Mutations in a minibinder against an Imperialibacter DUF2141 protein

The target was a DUF2141 domain-containing protein from Imperialibacter.

Target sequence: MIVVVLSLLLNWLQSDSSGTLTVEVKGIKNVKGDIRVALYDLKENFLTDRLYKGRVEKVKGESALVQFTSLPFGSYAISVFHDENENGKLDTGLFGIPKEPYGFGNDSMGVLGPPDFEEASVNFQAKTATHSISLR

Starting binder sequence: EPEDHEFTANSPGSIEFAREMLLLMAIRSLERIGELLRNATGENARETARTIGAIIRRQAEWNGRFLRSVAENQ

All structures and binding effects below were predicted computationally, and none was measured in an experiment.

The first design carried Ser14→Glu in the binder's first helix, where the serine lay against target Asp49 and Leu51 and hydrogen-bonded to the Asp49 backbone. Computed binding went down. Glutamate kept both neighbours but lost that bond, and binder His5 and Glu6 also lost interactions. A longer, negative side chain probably fitted poorly beside the acidic Asp49.

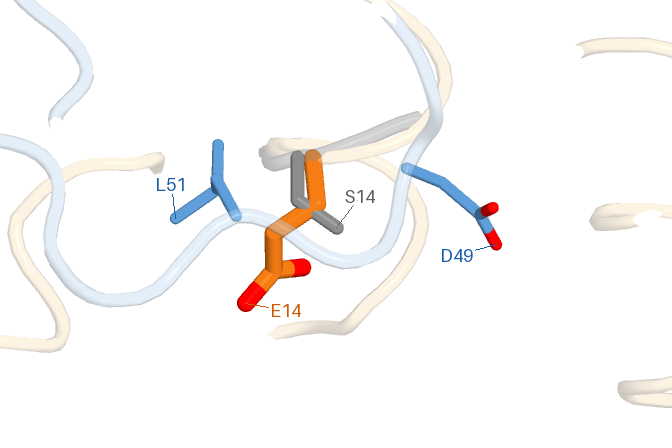
Ser14→Glu beside target Asp49 and Leu51, with the old side chain gray, the new one orange and target residues blue. Only one of the repeated predictions is pictured each time, with dashes for its possible hydrogen bonds; the text goes by what most predictions agree on, which may be fewer bonds.

Pro2→Gln and Arg28→Lys came together. Pro2, in the binder's N-terminal loop, had no lasting target contact, while Arg28 in the first helix rested on target Met109. The pair was predicted to be neutral, so the starting design stayed. Gln2 remained free and Lys28 only grazed target Tyr102, suggesting that the arginine was dispensable.

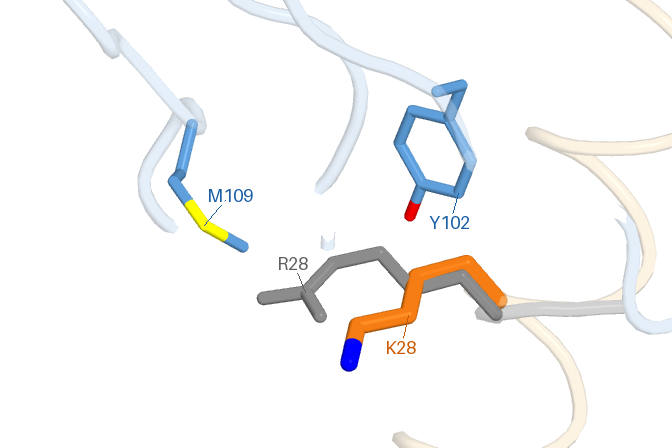
Arg28→Lys with target Tyr102 and Met109.

The next design combined Phe7→Arg and Ala18→Leu. The loop residue Phe7 lay across target Leu51, Gly54, Arg55 and Val56, its backbone hydrogen-bonded to that of Gly54, and Ala18 in the first helix touched target Thr48. The predicted loss was large, and the binder could no longer be placed reliably. Lost aromatic packing or crowding at position 18 could each have been responsible.

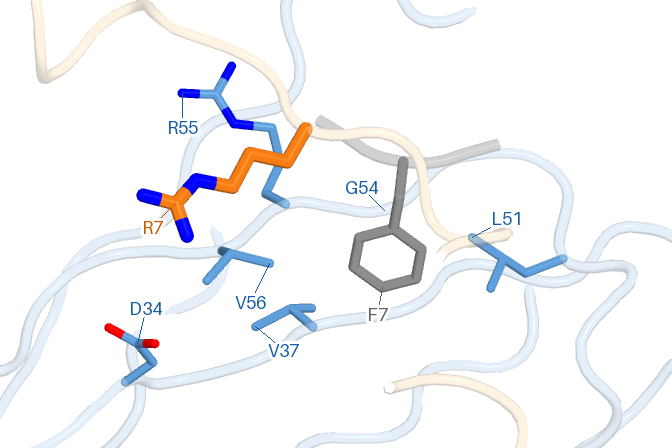
Phe7→Arg with target Leu51, Gly54, Arg55 and Val56.

Glu31→Tyr was paired with Ile55→Asn. Glu31 in the first helix formed a salt bridge with target Lys99, and Ile55 in the second brushed target Leu112. Computed binding held level, and neither mutation was kept. Tyr31 found no stable partner, Asn55 skimmed target Leu112 and Gly113, and binder Arg28 gained contacts. The salt bridge appeared not to be essential.

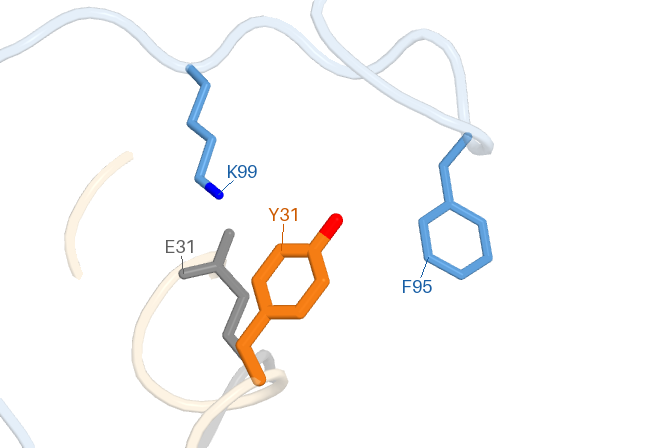
Glu31→Tyr with target Phe95 and Lys99.

Phe17→Tyr altered a first-helix ring that sat on the target's strands at Arg36, Val37, Ala38, Ser79 and Phe81. It was predicted to be neutral and was dropped. Tyrosine kept that packing and added hydrogen bonds to the target's Ser79 side chain and the Ser79 and Val80 backbone. These may only have repaid the cost of taking a hydroxyl out of water.

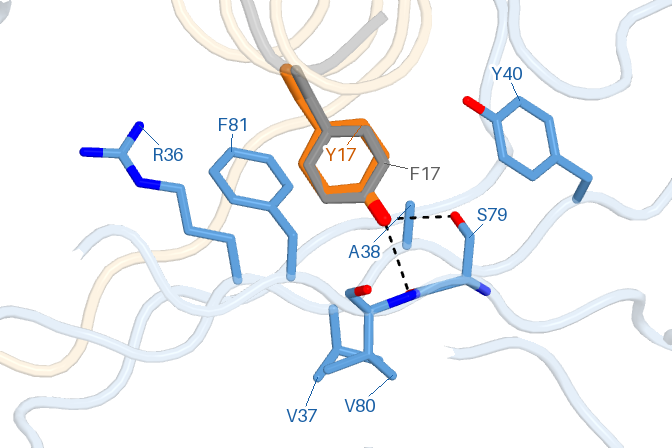
Phe17→Tyr among target Arg36, Ala38, Ser79, Val80 and Phe81.

Ser14→Ala replaced the serine that touched target Asp49 and Leu51 and bonded to the Asp49 backbone. Computed binding went up, making this the best design so far. Alanine kept both packing contacts without the hydrogen bond. Its small size and preference for helices probably helped, and glutamate's earlier trouble looked more like bulk or charge than the missing bond.

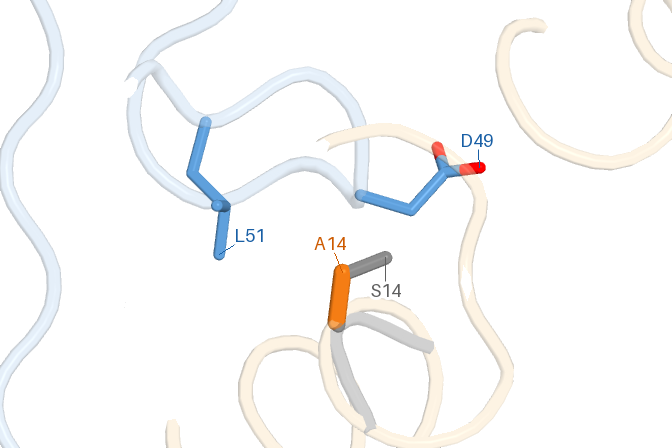
Ser14→Ala beside target Asp49 and Leu51.

With Ala14 in place, Ile27→Val shortened a first-helix side chain resting on target Ile97 and Pro98. There was no clear predicted gain or loss, and isoleucine stayed. Valine reached the same residues, so the extra carbon seemed to add little.

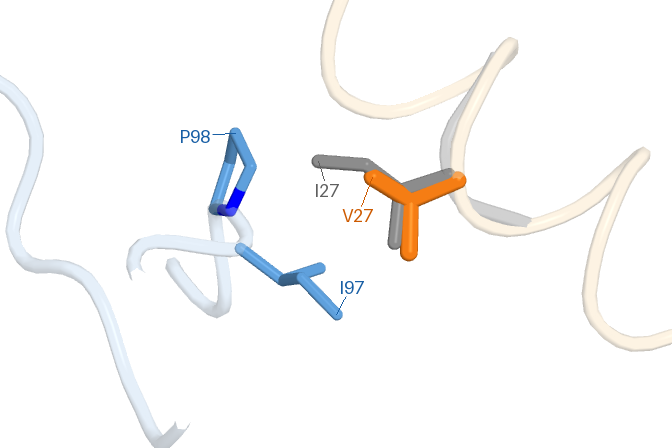
Ile27→Val against target Ile97 and Pro98.

Ile27→Leu moved the branch point of that same side chain over target Ile97 and Pro98. Computed binding was again about unchanged. Leucine, which was not kept, made only glancing contact with target Leu94 and Pro98, suggesting that close packing mattered little here.

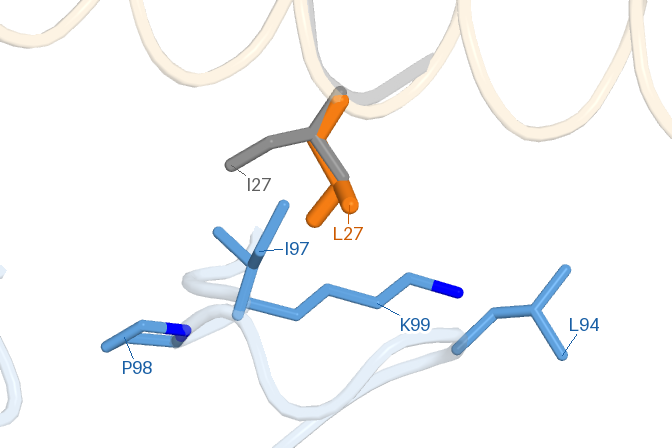
Ile27→Leu with target Leu94, Ile97, Pro98 and Lys99.

Leu24→Tyr and Arg58→His changed one residue in each helix. Leu24 nestled among target Phe81, Leu90, Glu100 and Tyr102, while Arg58 touched target Leu112 and formed a salt bridge with Asp116. Computed binding fell sharply. Tyr24 held only Tyr102, now with a hydrogen bond, His58 kept Leu112 without the salt bridge, and binder Met21 and Met25 came away from target Tyr102. The bulky ring, the lost charge pair or both may have done the damage.

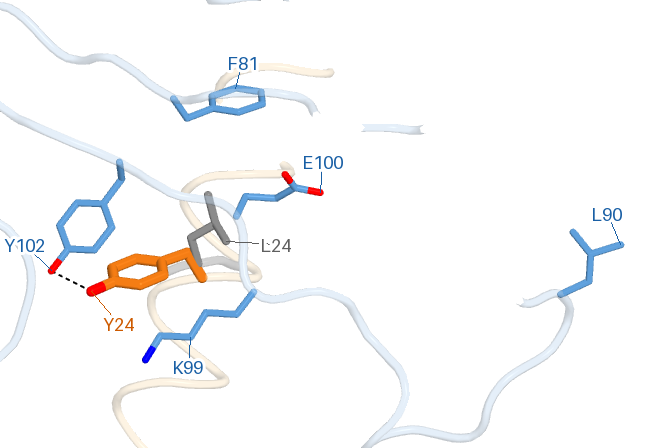
Leu24→Tyr among target Phe81, Leu90, Glu100 and Tyr102.

Phe17→His changed the ring lying on target Arg36, Val37, Ala38, Ser79 and Phe81. It was predicted to be beneficial and joined Ala14 in the best design so far. Histidine retained most of the packing and hydrogen-bonded to both the side chain and backbone of Ser79, while binder Ala18 and Met21 gained contact with target Leu47. Tyrosine had also bonded to Ser79 without a predicted gain, so the advantage probably lay in making those bonds from a smaller ring.

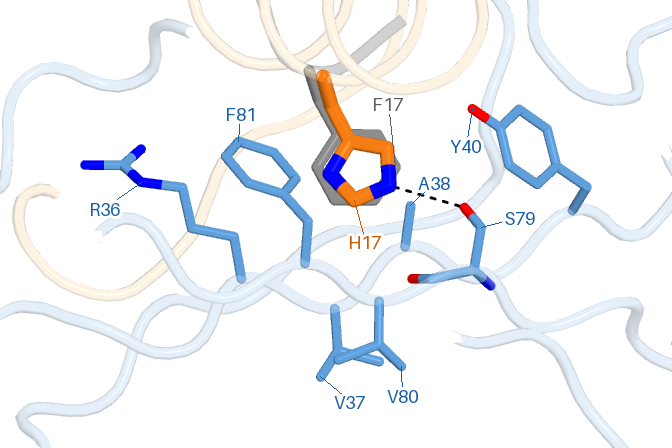
Phe17→His among target Arg36, Val37, Ala38, Ser79 and Phe81.

Leu24→Met was made on this new background, where the leucine touched target Leu90 and Tyr102. Computed binding hardly moved, and leucine stayed. Methionine lay along target Lys99, Glu100 and Tyr102, its flexible nonpolar chain apparently an adequate substitute.

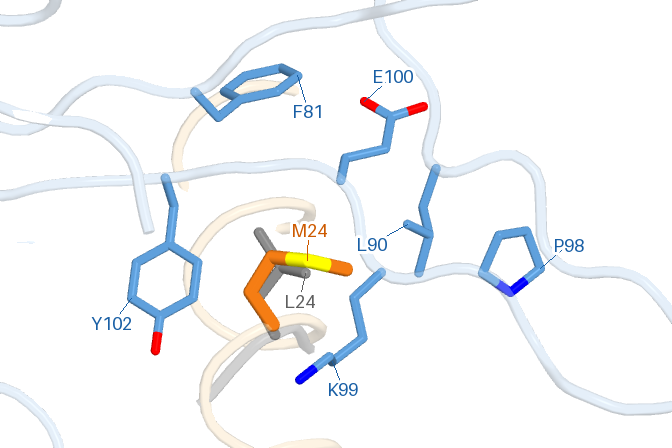
Leu24→Met with target Leu90, Lys99, Glu100 and Tyr102.

Glu6→Asp shortened a loop residue that formed a salt bridge with target Arg55. The mutation was predicted to be neutral and was not kept. Aspartate paired with both target Lys53 and Arg55, but the extra bridge may have been worth little in competition with water.

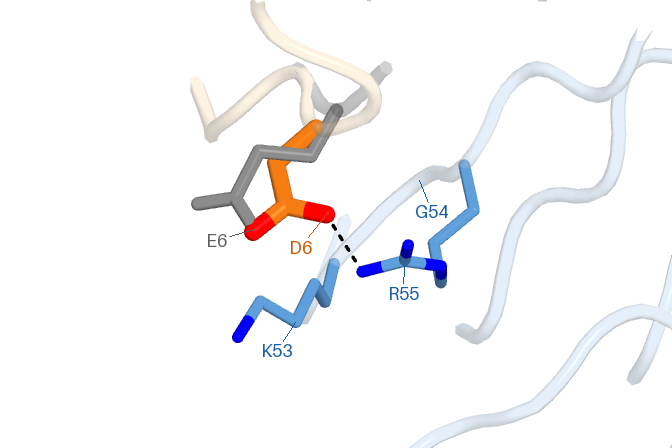
Glu6→Asp near target Lys53, Gly54 and Arg55.

Another design combined His5→Arg with His17→Phe. His5 in the loop hydrogen-bonded to the target's Val56 backbone, and His17 bonded to target Ser79. The combination was predicted to be deleterious. Arg5 kept the backbone pairing and leaned on Val56, while Phe17 packed without the Ser79 bonds, and binder Ala18 and Met21 lost target Leu47. Undoing the earlier histidine mutation probably contributed, though the effect of Arg5 was not isolated.

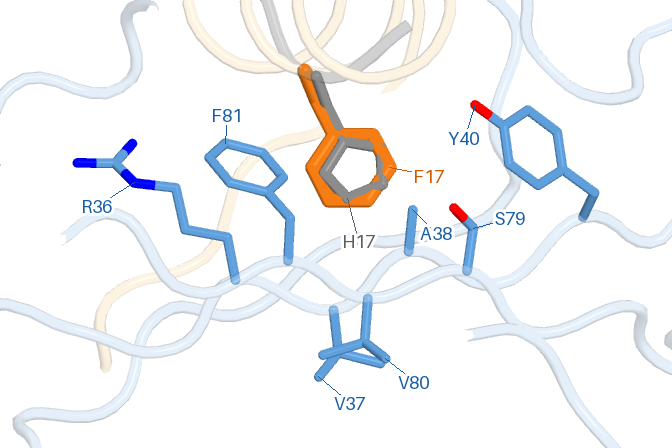
His17→Phe among target Arg36, Val37, Ala38, Ser79 and Phe81.

Glu6→Asn removed the charge that paired with target Arg55. Computed binding stayed about where it was, and glutamate was retained. Asparagine hydrogen-bonded to Arg55 instead, suggesting that this position did not need an acid.

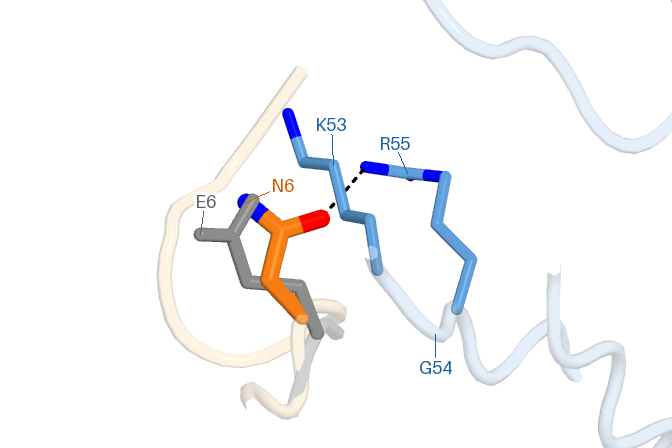
Glu6→Asn near target Lys53, Gly54 and Arg55.

Glu72→Arg reversed a charge near the end of the second helix, where glutamate formed a salt bridge with target Arg50. The predicted effect was neutral, and the mutation was dropped. Arg72 sat near the equally positive Arg50, but flexibility and surrounding water may have softened the repulsion.

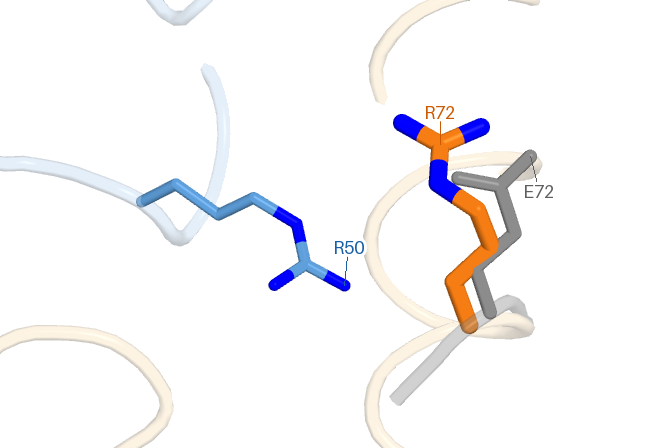
Glu72→Arg beside target Arg50.

Leu23→Phe enlarged a first-helix residue that touched target Leu90. Computed binding was essentially unchanged, so leucine remained. The ring only brushed target Pro98, as might be expected of a position at the rim of the interface.

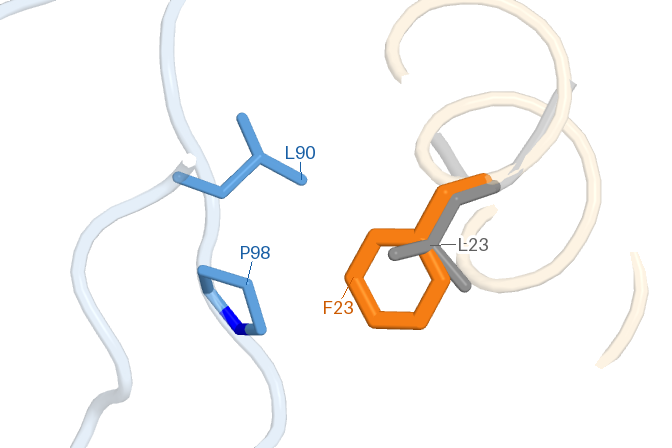
Leu23→Phe with target Leu90 and Pro98.

Arg28→Trp came with Trp62→Phe. Arg28 rested on target Met109, hydrogen-bonded to the backbone of Met109 and Gly113, and sat near the target's positive Arg136. Trp62 in the second helix lay against target Phe46, Leu47 and Pro114. Computed binding went up, and both mutations were kept. Trp28 spread over target Met109, Leu112 and Gly113, Phe62 kept its predecessor's partners, and binder Met25, Ala54 and Arg58 gained packing along the target's Met109 to Pro114 loop. Better coverage of this nonpolar loop and relief of charge repulsion were plausible reasons, but neither mutation could be credited alone.

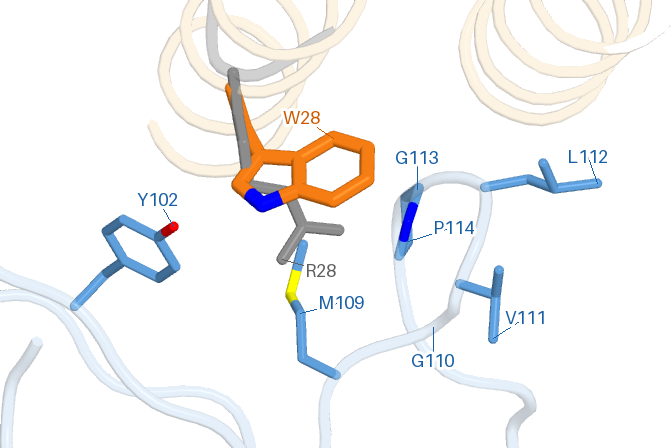
Arg28→Trp with target Met109, Leu112, Gly113 and Pro114.

That design was the best overall, carrying Ser14→Ala, Phe17→His, Arg28→Trp and Trp62→Phe. Its interface was modelled with confidence, and its predicted gain over the start was large.

Final binder sequence: EPEDHEFTANSPGAIEHAREMLLLMAIWSLERIGELLRNATGENARETARTIGAIIRRQAEFNGRFLRSVAENQ

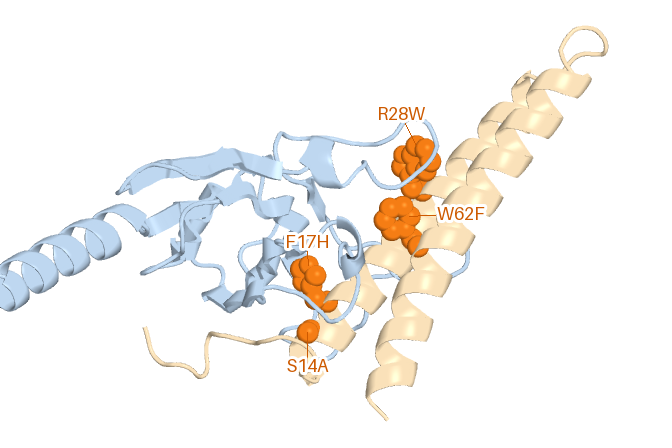
The final complex, with the target pale blue, the binder pale orange and the side chains that differ from the start as orange spheres.

Taken together, the predictions favored a small residue at binder position 14, with alanine best against target Asp49 and Leu51, and a compact hydrogen-bonding ring at 17, with histidine reaching target Ser79. They also favored Trp28 and Phe62 as a pair against the target's nonpolar loops. Around these, the modelled interface rested on binder Phe7 along the target's Gly54 to Val56 strand, binder Met21 and Met25 over target Tyr102 and Phe104, leucine or methionine at binder position 24, and binder Arg58 paired with target Asp116. The separate contributions of those supporting residues were not established.

Binder positions 6, 23, 27, 31 and 72 tolerated the mutations tried, and adding or removing peripheral salt bridges did little to computed binding. The predictions argued against glutamate at 14 and a return to phenylalanine at 17, and most strongly against Phe7→Arg with Ala18→Leu and Leu24→Tyr with Arg58→His.